Fitting a nanobody to a helical face of a Pseudomonas peptidase

The helical surface of this Pseudomonas peptidase sets greasy leucines and isoleucines right beside charged lysines and glutamates. A binder has to cover the former without stranding the latter, because burying a charge away from water is costly unless it finds a partner. The binder here is a nanobody, a single antibody domain with three variable loops, CDR1 to CDR3.

Target sequence: MRRIQPNQELSRKLEIIGSKLELAANDALGQAKEYQGAELIEVLKLITKLYEDVARLKVISEELKQRDCED

Starting nanobody: QVQLVESGGGSVQAGGSLRLSCAASGSTSSIRLLGWFRQAPGKEREGVAALLVVVGAAYYANSVKGRFTVSLDNAKNTVYLQMNSLKPEDTALYYCAALVPGSGSGSGADDFDYWGQGTQVTVSA

Predicted structure:
Amino acid sequence: MRRIQPNQELSRKLEIIGSKLELAANDALGQAKEYQGAELIEVLKLITKLYEDVARLKVISEELKQRDCED
Amino acid sequence: QVQLVESGGGSVQAGGSLRLSCAASGSTSSIRLLGWFRQAPGKEREGVAALLVVVGAAYYANSVKGRFTVSLDNAKNTVYLQMNSLKPEDTALYYCAALVPGSGSGSGADDFDYWGQGTQVTVSA
Repeated sequence: MRRIQPNQELSRKLEIIGSKLELAANDALGQAKEYQGAELIEVLKLITKLYEDVARLKVISEELKQRDCED
Repeated sequence: QVQLVESGGGSVQAGGSLRLSCAASGSTSSIRLLGWFRQAPGKEREGVAALLVVVGAAYYANSVKGRFTVSLDNAKNTVYLQMNSLKPEDTALYYCAALVPGSGSGSGADDFDYWGQGTQVTVSA
């Protein structure tokens, strides 16, 4: 029987972290409706950075899966 | 580098509609937040609408909610502002702006990174 490969385990953990971060970003999207003017812009900038991190985690997670993909 | 070019401004009577366009060129895949701003003579520039590109979430100033709609055509790299039920108070020079993350890690005091030249909207009573 084969053991779980280290890259597959790390990829799964990063997917979980990315999902939690995305949920936090989605919640922040809703709360942003409470703001107007310059404060709204600052909140949207922060939310933008959160989604950037989610995207980076997805890329890293997928790359790790590909490294474990053996013939 | 990103270049933004607005178009679609003009003169209309109150109650009319206009559709503004903002064509983006250059490194457009780097744009994360798009905004529409306006400035009337003698007044400060104000944010009108914003679009968070990754999720397509739109936000509006209270003065335009229900009348204005922002949208993005990814194939044309063009953001639109559909303006309905226009009022004389909407008369202003309208600007398109784009945020590209990179310089925003500090205090966050900076505005958007790239701006268009503006397009005039005039609403007569």

Numbering runs sequentially along each chain, not by an antibody scheme. All structures here are computed, so every effect on binding is a prediction rather than a measurement. Each candidate mutates the working design, the best nanobody so far, and is compared with it.

The first candidate combines G108R, D110E and F112Y in CDR3 and is predicted to be severely damaging. Beforehand, the nanobody's Phe112 rests on target Ile41, Gly108 grazes target Glu42 and Lys45, and Asp110 has no stable partner. Afterward the model cannot place the binder reliably, so no single mutation can be blamed.

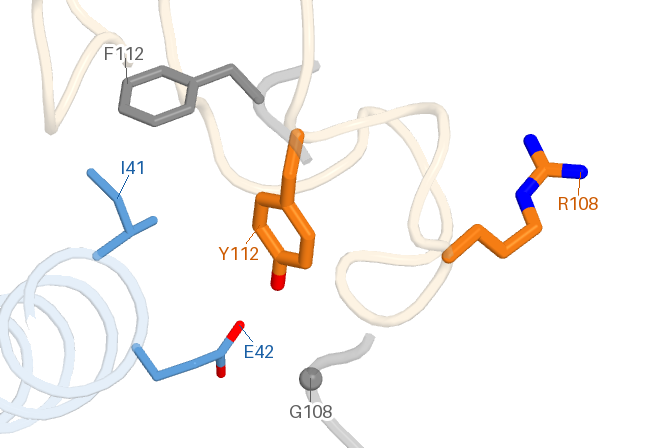
F112Y and G108R overlaid on the earlier pose near target Ile41 and Glu42, with old side chains gray, new ones orange and target residues blue. Only one of the repeated predictions is pictured each time, with dashes for its possible hydrogen bonds; the text follows the consensus of the predictions, so the two can differ.

V55P, in CDR2, is predicted to be advantageous and joins the working design. Proline lies against target Leu29 and Tyr51 just as valine does, while the binder's Leu52 trades target Tyr51 for Leu44. Proline's ring may steady the loop while still offering a nonpolar surface.

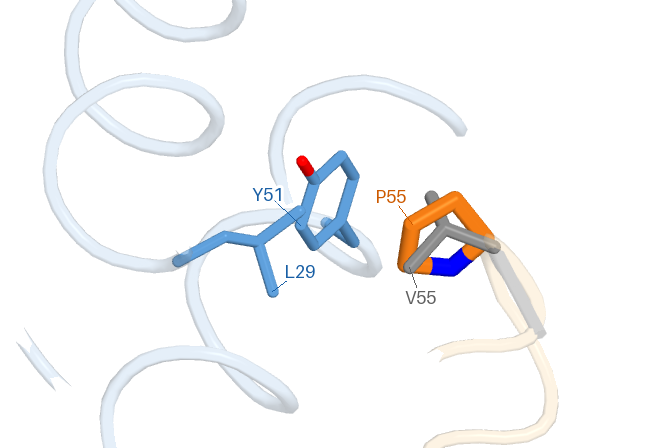
V55P with target Leu29 and Tyr51.

Next door, V54I is predicted to be neutral and is not kept. Valine packs against target Tyr51, whereas the larger isoleucine only brushes it, so the extra carbon appears to buy nothing.

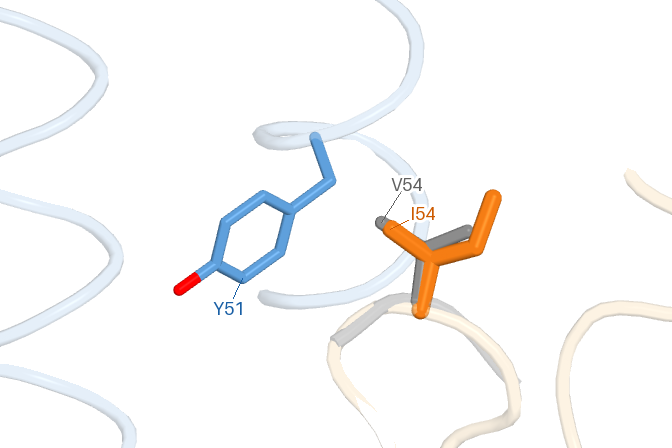
V54I with target Tyr51.

For R32L, in CDR1, the prediction is damaging. The binder's arginine touches target Thr48 and Glu52 and forms a salt bridge with the glutamate. Leucine retains only Thr48, which suggests that a long, polar side chain better suits this acidic edge. Arginine stays.

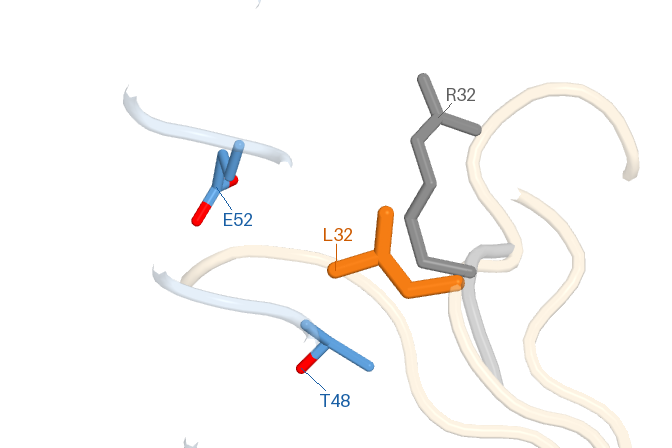
R32L with target Thr48 and Glu52.

The CDR3 pair A109Q and D110L is predicted to be advantageous, and both carry forward. Gln109 gives up alanine's faint contact with target Ile41 and Glu42. Leu110, however, lies along target Lys45 and Lys49, where aspartate only grazes Lys45, and the binder's Leu52 picks up target Ile47. A lysine's hydrocarbon stalk can make a good partner for leucine, though the two mutations are not tested separately.

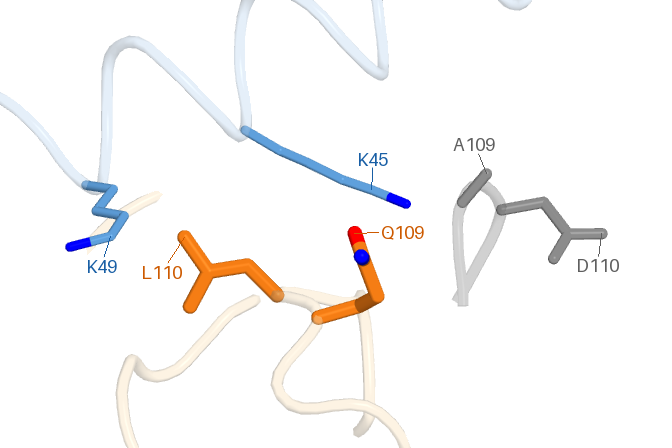
D110L and A109Q with target Lys45 and Lys49, the old binder overlaid on the new pose.

Combining L33R in CDR1 with D111Y in CDR3 is predicted to be highly damaging. In the working design, Leu33 covers target Leu44 and Asp111 forms a salt bridge with target Lys45. The candidate has no dependable pose. Placing a charge against a leucine and removing a lysine's counterion are both plausible causes.

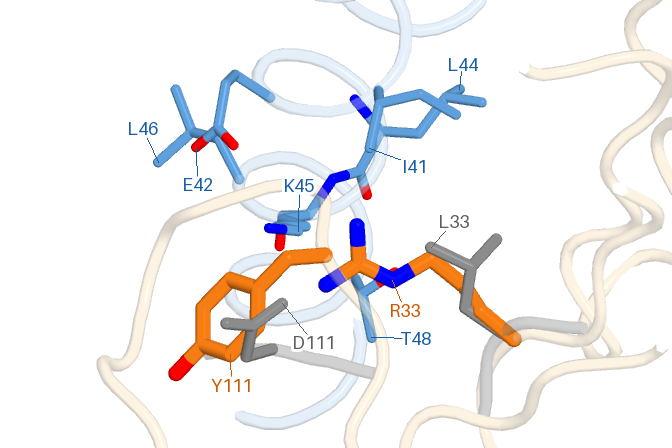
L33R and D111Y overlaid on the earlier pose, with target Ile41, Glu42, Leu44, Lys45, Leu46 and Thr48.

S107T, in CDR3, is predicted to be tolerated, with no net gain. Neither serine nor threonine holds a steady contact with the target. A new hydrogen bond from the binder's Leu110 backbone to target Lys45 makes no evident difference, and serine remains.

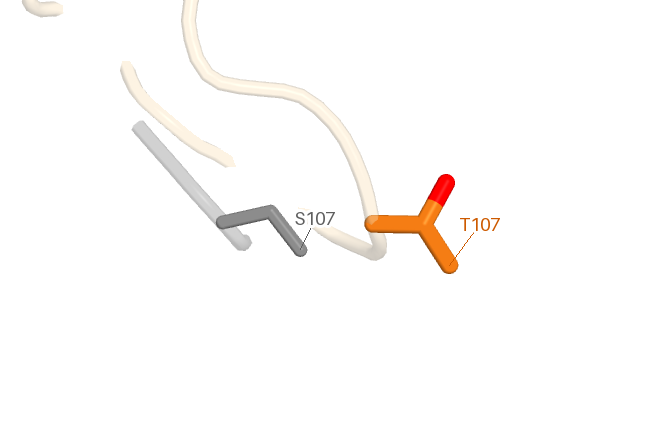
S107T with the old binder overlaid on the new pose and no target residue near enough to draw.

Together, L52V in CDR2 and L99I in CDR3 come out neutral in the prediction and are set aside. Val52 exchanges leucine's contacts with target Leu44, Ile47 and Thr48 for Leu29, while Ile99 keeps leucine's place on target Lys45. The binder's Ala57 and Tyr59 also reach target Leu29 and its Ala58 backbone bonds to target Lys33, but Val54 leaves target Tyr51. The gains and losses seem to cancel.

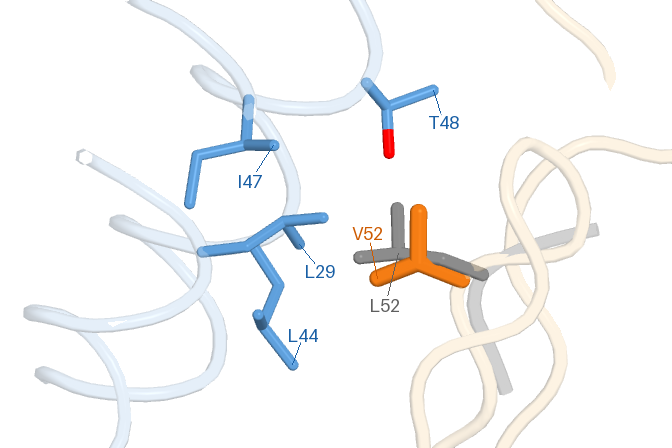
L52V with target Leu29, Leu44, Ile47 and Thr48.

At the same positions, L52I with L99P is predicted to be damaging. Ile52 keeps target Leu44 and Ile47 but loses Thr48, and Pro99 lets go of target Lys45. The binder's Asp111 salt bridge and Leu110 contact with target Lys49 also disappear. Proline may be distorting CDR3, although the isoleucine could share the blame.

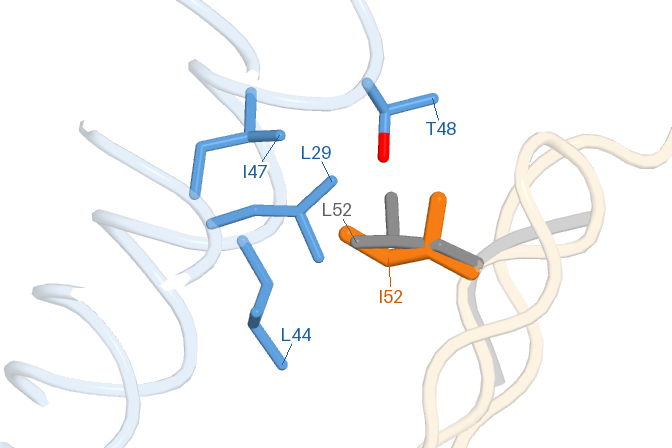
L52I with target Leu29, Leu44, Ile47 and Thr48.

A severely damaging result is predicted for L52E with L110Q. These swaps replace the CDR2 leucine on target Leu44, Ile47 and Thr48 and the CDR3 leucine on target Lys45 and Lys49, and no trustworthy pose emerges. A glutamate would probably be hard to bury in that largely nonpolar patch, but its effect is not isolated.

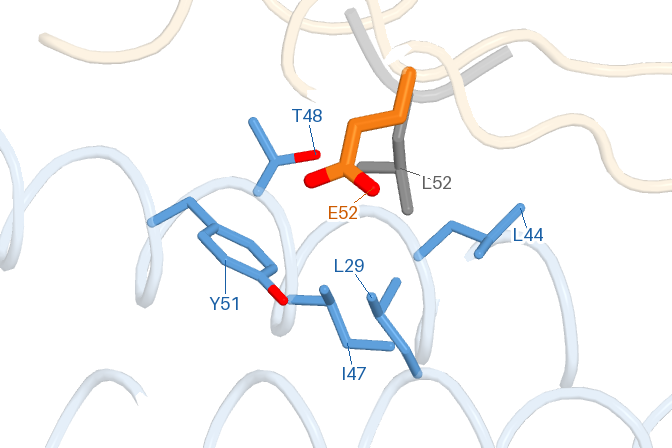
L52E overlaid on the earlier pose, with target Leu29, Leu44, Ile47, Thr48 and Tyr51.

L52V in CDR2, joined by P101D and Q109A in CDR3, is predicted to be advantageous and becomes the working design. Val52 touches the target only lightly, while the binder's Ala57 and Tyr59 gain target Leu29. The restored Ala109 settles on target Ala38 and Ile41, and the Gly102 backbone bonds to target Glu52. Yet Asp101, replacing proline against that glutamate, brings like charges together, and the binder's Arg32 loses its salt bridge. Better seating of the loops may outweigh these costs, but the credit belongs to the set.

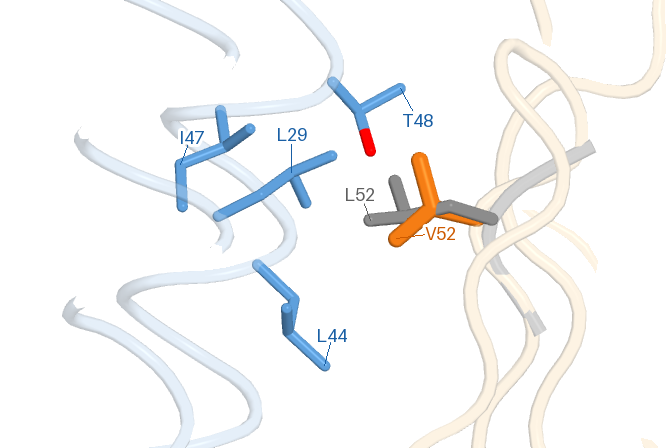
L52V with target Leu29, Leu44, Ile47 and Thr48.

On its own, G108R is predicted to be tolerated, without improving anything enough to be kept. Like glycine, arginine bonds to target Lys45 through its backbone, so the side chain seems to matter little. This hints that the first candidate's trouble lies in its other mutations or their combination, though the surrounding loop has since changed.

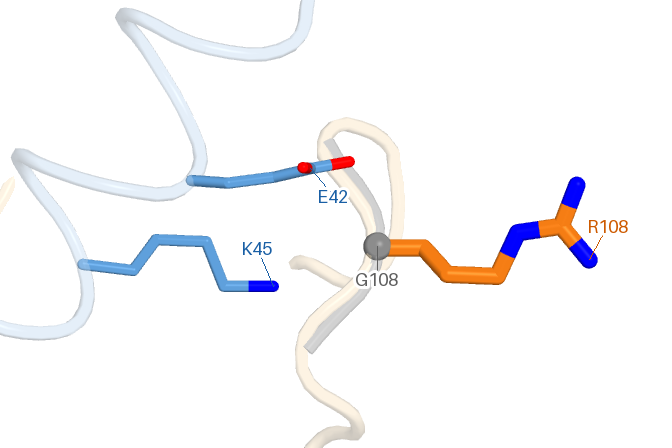
G108R with target Glu42 and Lys45.

The prediction for Y59M, in CDR2, is neutral. Tyrosine hydrogen-bonds to the backbone of target Leu29 and packs against Leu29, Ala32, Lys33, Leu40 and Leu44. Methionine keeps only the packing on Leu29, Lys33 and Leu44. A flexible nonpolar chain apparently suffices, but Tyr59 stays.

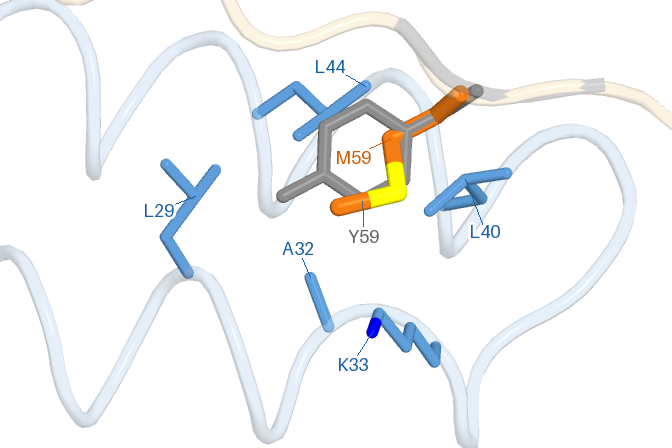
Y59M with target Leu29, Ala32, Lys33, Leu40 and Leu44.

D101L with G102P, in CDR3, is predicted to be tolerated but no better, and is not adopted. Leu101 removes the charge clash and spreads over target Thr48, Lys49 and Glu52, and the binder's Arg32 regains its salt bridge. Meanwhile Pro102, which has no backbone NH, loses glycine's bond to target Glu52, and the binder's Ser103 loses its bond to target Lys49. The losses may offset the gains.

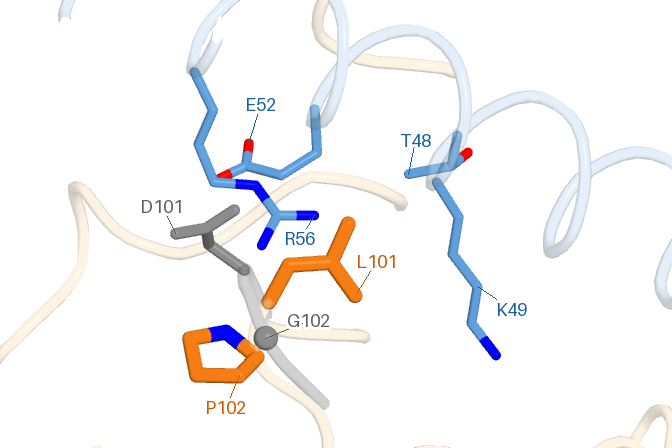
D101L and G102P with target Thr48, Lys49, Glu52 and Arg56.

L33D in CDR1 plus A50G in CDR2 is predicted to be severely damaging. The binder's Leu33 sits on target Leu44 and Lys45, and Ala50 skims target Ile41 and Leu44. With both replaced, the model finds no reliable pose. Either charge at position 33 has now accompanied a large loss, suggesting a need for a nonpolar residue, though neither is tried alone.

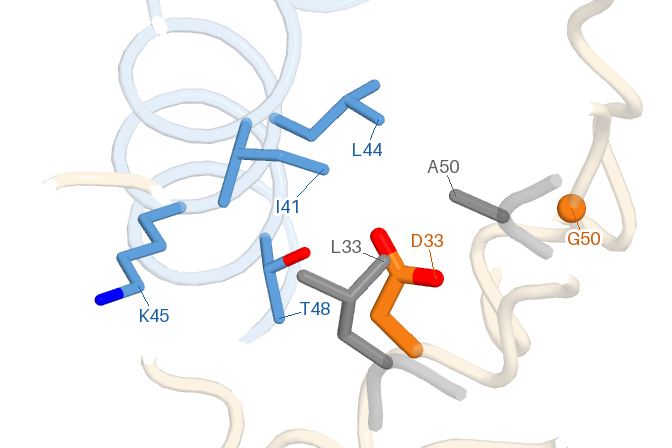
L33D and A50G with target Ile41, Leu44, Lys45 and Thr48.

The CDR3 trio G106W, G108I and F112L is predicted to be strongly damaging. Both glycines offer backbone hydrogen bonds to target Lys45, and neither replacement does: Trp106 finds no steady partner and Ile108 leans on target Glu42. Leu112 moves from phenylalanine's spot on target Ile41 to Lys45, and the binder's Ala109 and Gly102 lose their contacts. The loop appears to come unseated, though bulk alone at 108 is an unlikely cause, since arginine is tolerated there.

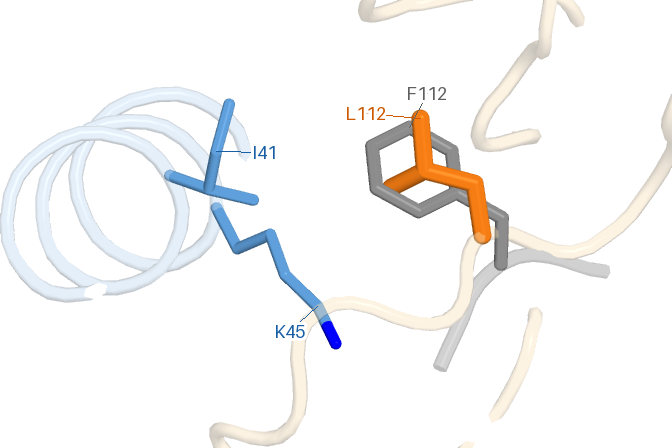
F112L with target Ile41 and Lys45.

The best design overall carries L52V, V55P, P101D and D110L, with position 109 back to alanine. It is predicted to be a large improvement on the start, and its modeled interface is confident.

Final nanobody: QVQLVESGGGSVQAGGSLRLSCAASGSTSSIRLLGWFRQAPGKEREGVAALVVVPGAAYYANSVKGRFTVSLDNAKNTVYLQMNSLKPEDTALYYCAALVDGSGSGSGALDFDYWGQGTQVTVSA

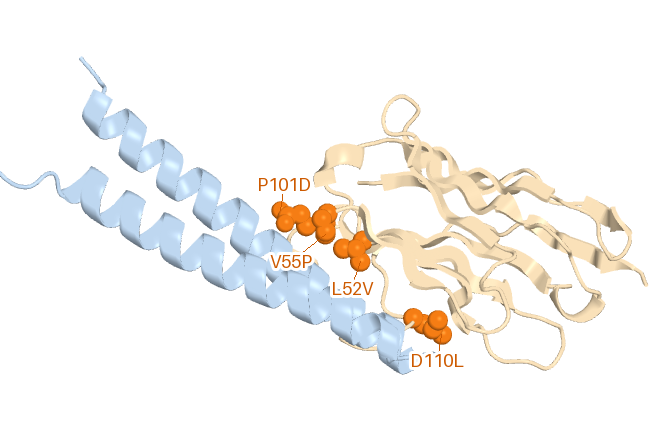
The final complex, with the target pale blue, the binder pale orange and side chains that differ from the start as orange spheres.

The predictions favor nonpolar cover for the target's greasy patches: binder Leu33 on Leu44, Pro55 on Leu29 and Tyr51, tyrosine or methionine at 59 across Leu29 and Leu44, and Ala109 and Phe112 on Ile41. Valine or leucine suits binder position 52. Leu110 arrives with a predicted gain but has no steady contact in the final model, so its role is uncertain.

Around those patches, the models favor polar partners. The binder's Arg32 lies against target Glu52, and its framework residues Tyr60 and Asn62 hydrogen-bond to target Gln36. CDR3 meets target Lys45 through backbone groups at 106, 108 and 111, and Lys49 and Glu52 through those at 103 and 102. The predictions argue against leucine at binder position 32 and, less firmly because these changes come in combinations, against charges at 33 or 52, proline at 99, and reworking the glycine-rich stretch of CDR3 together with Phe112.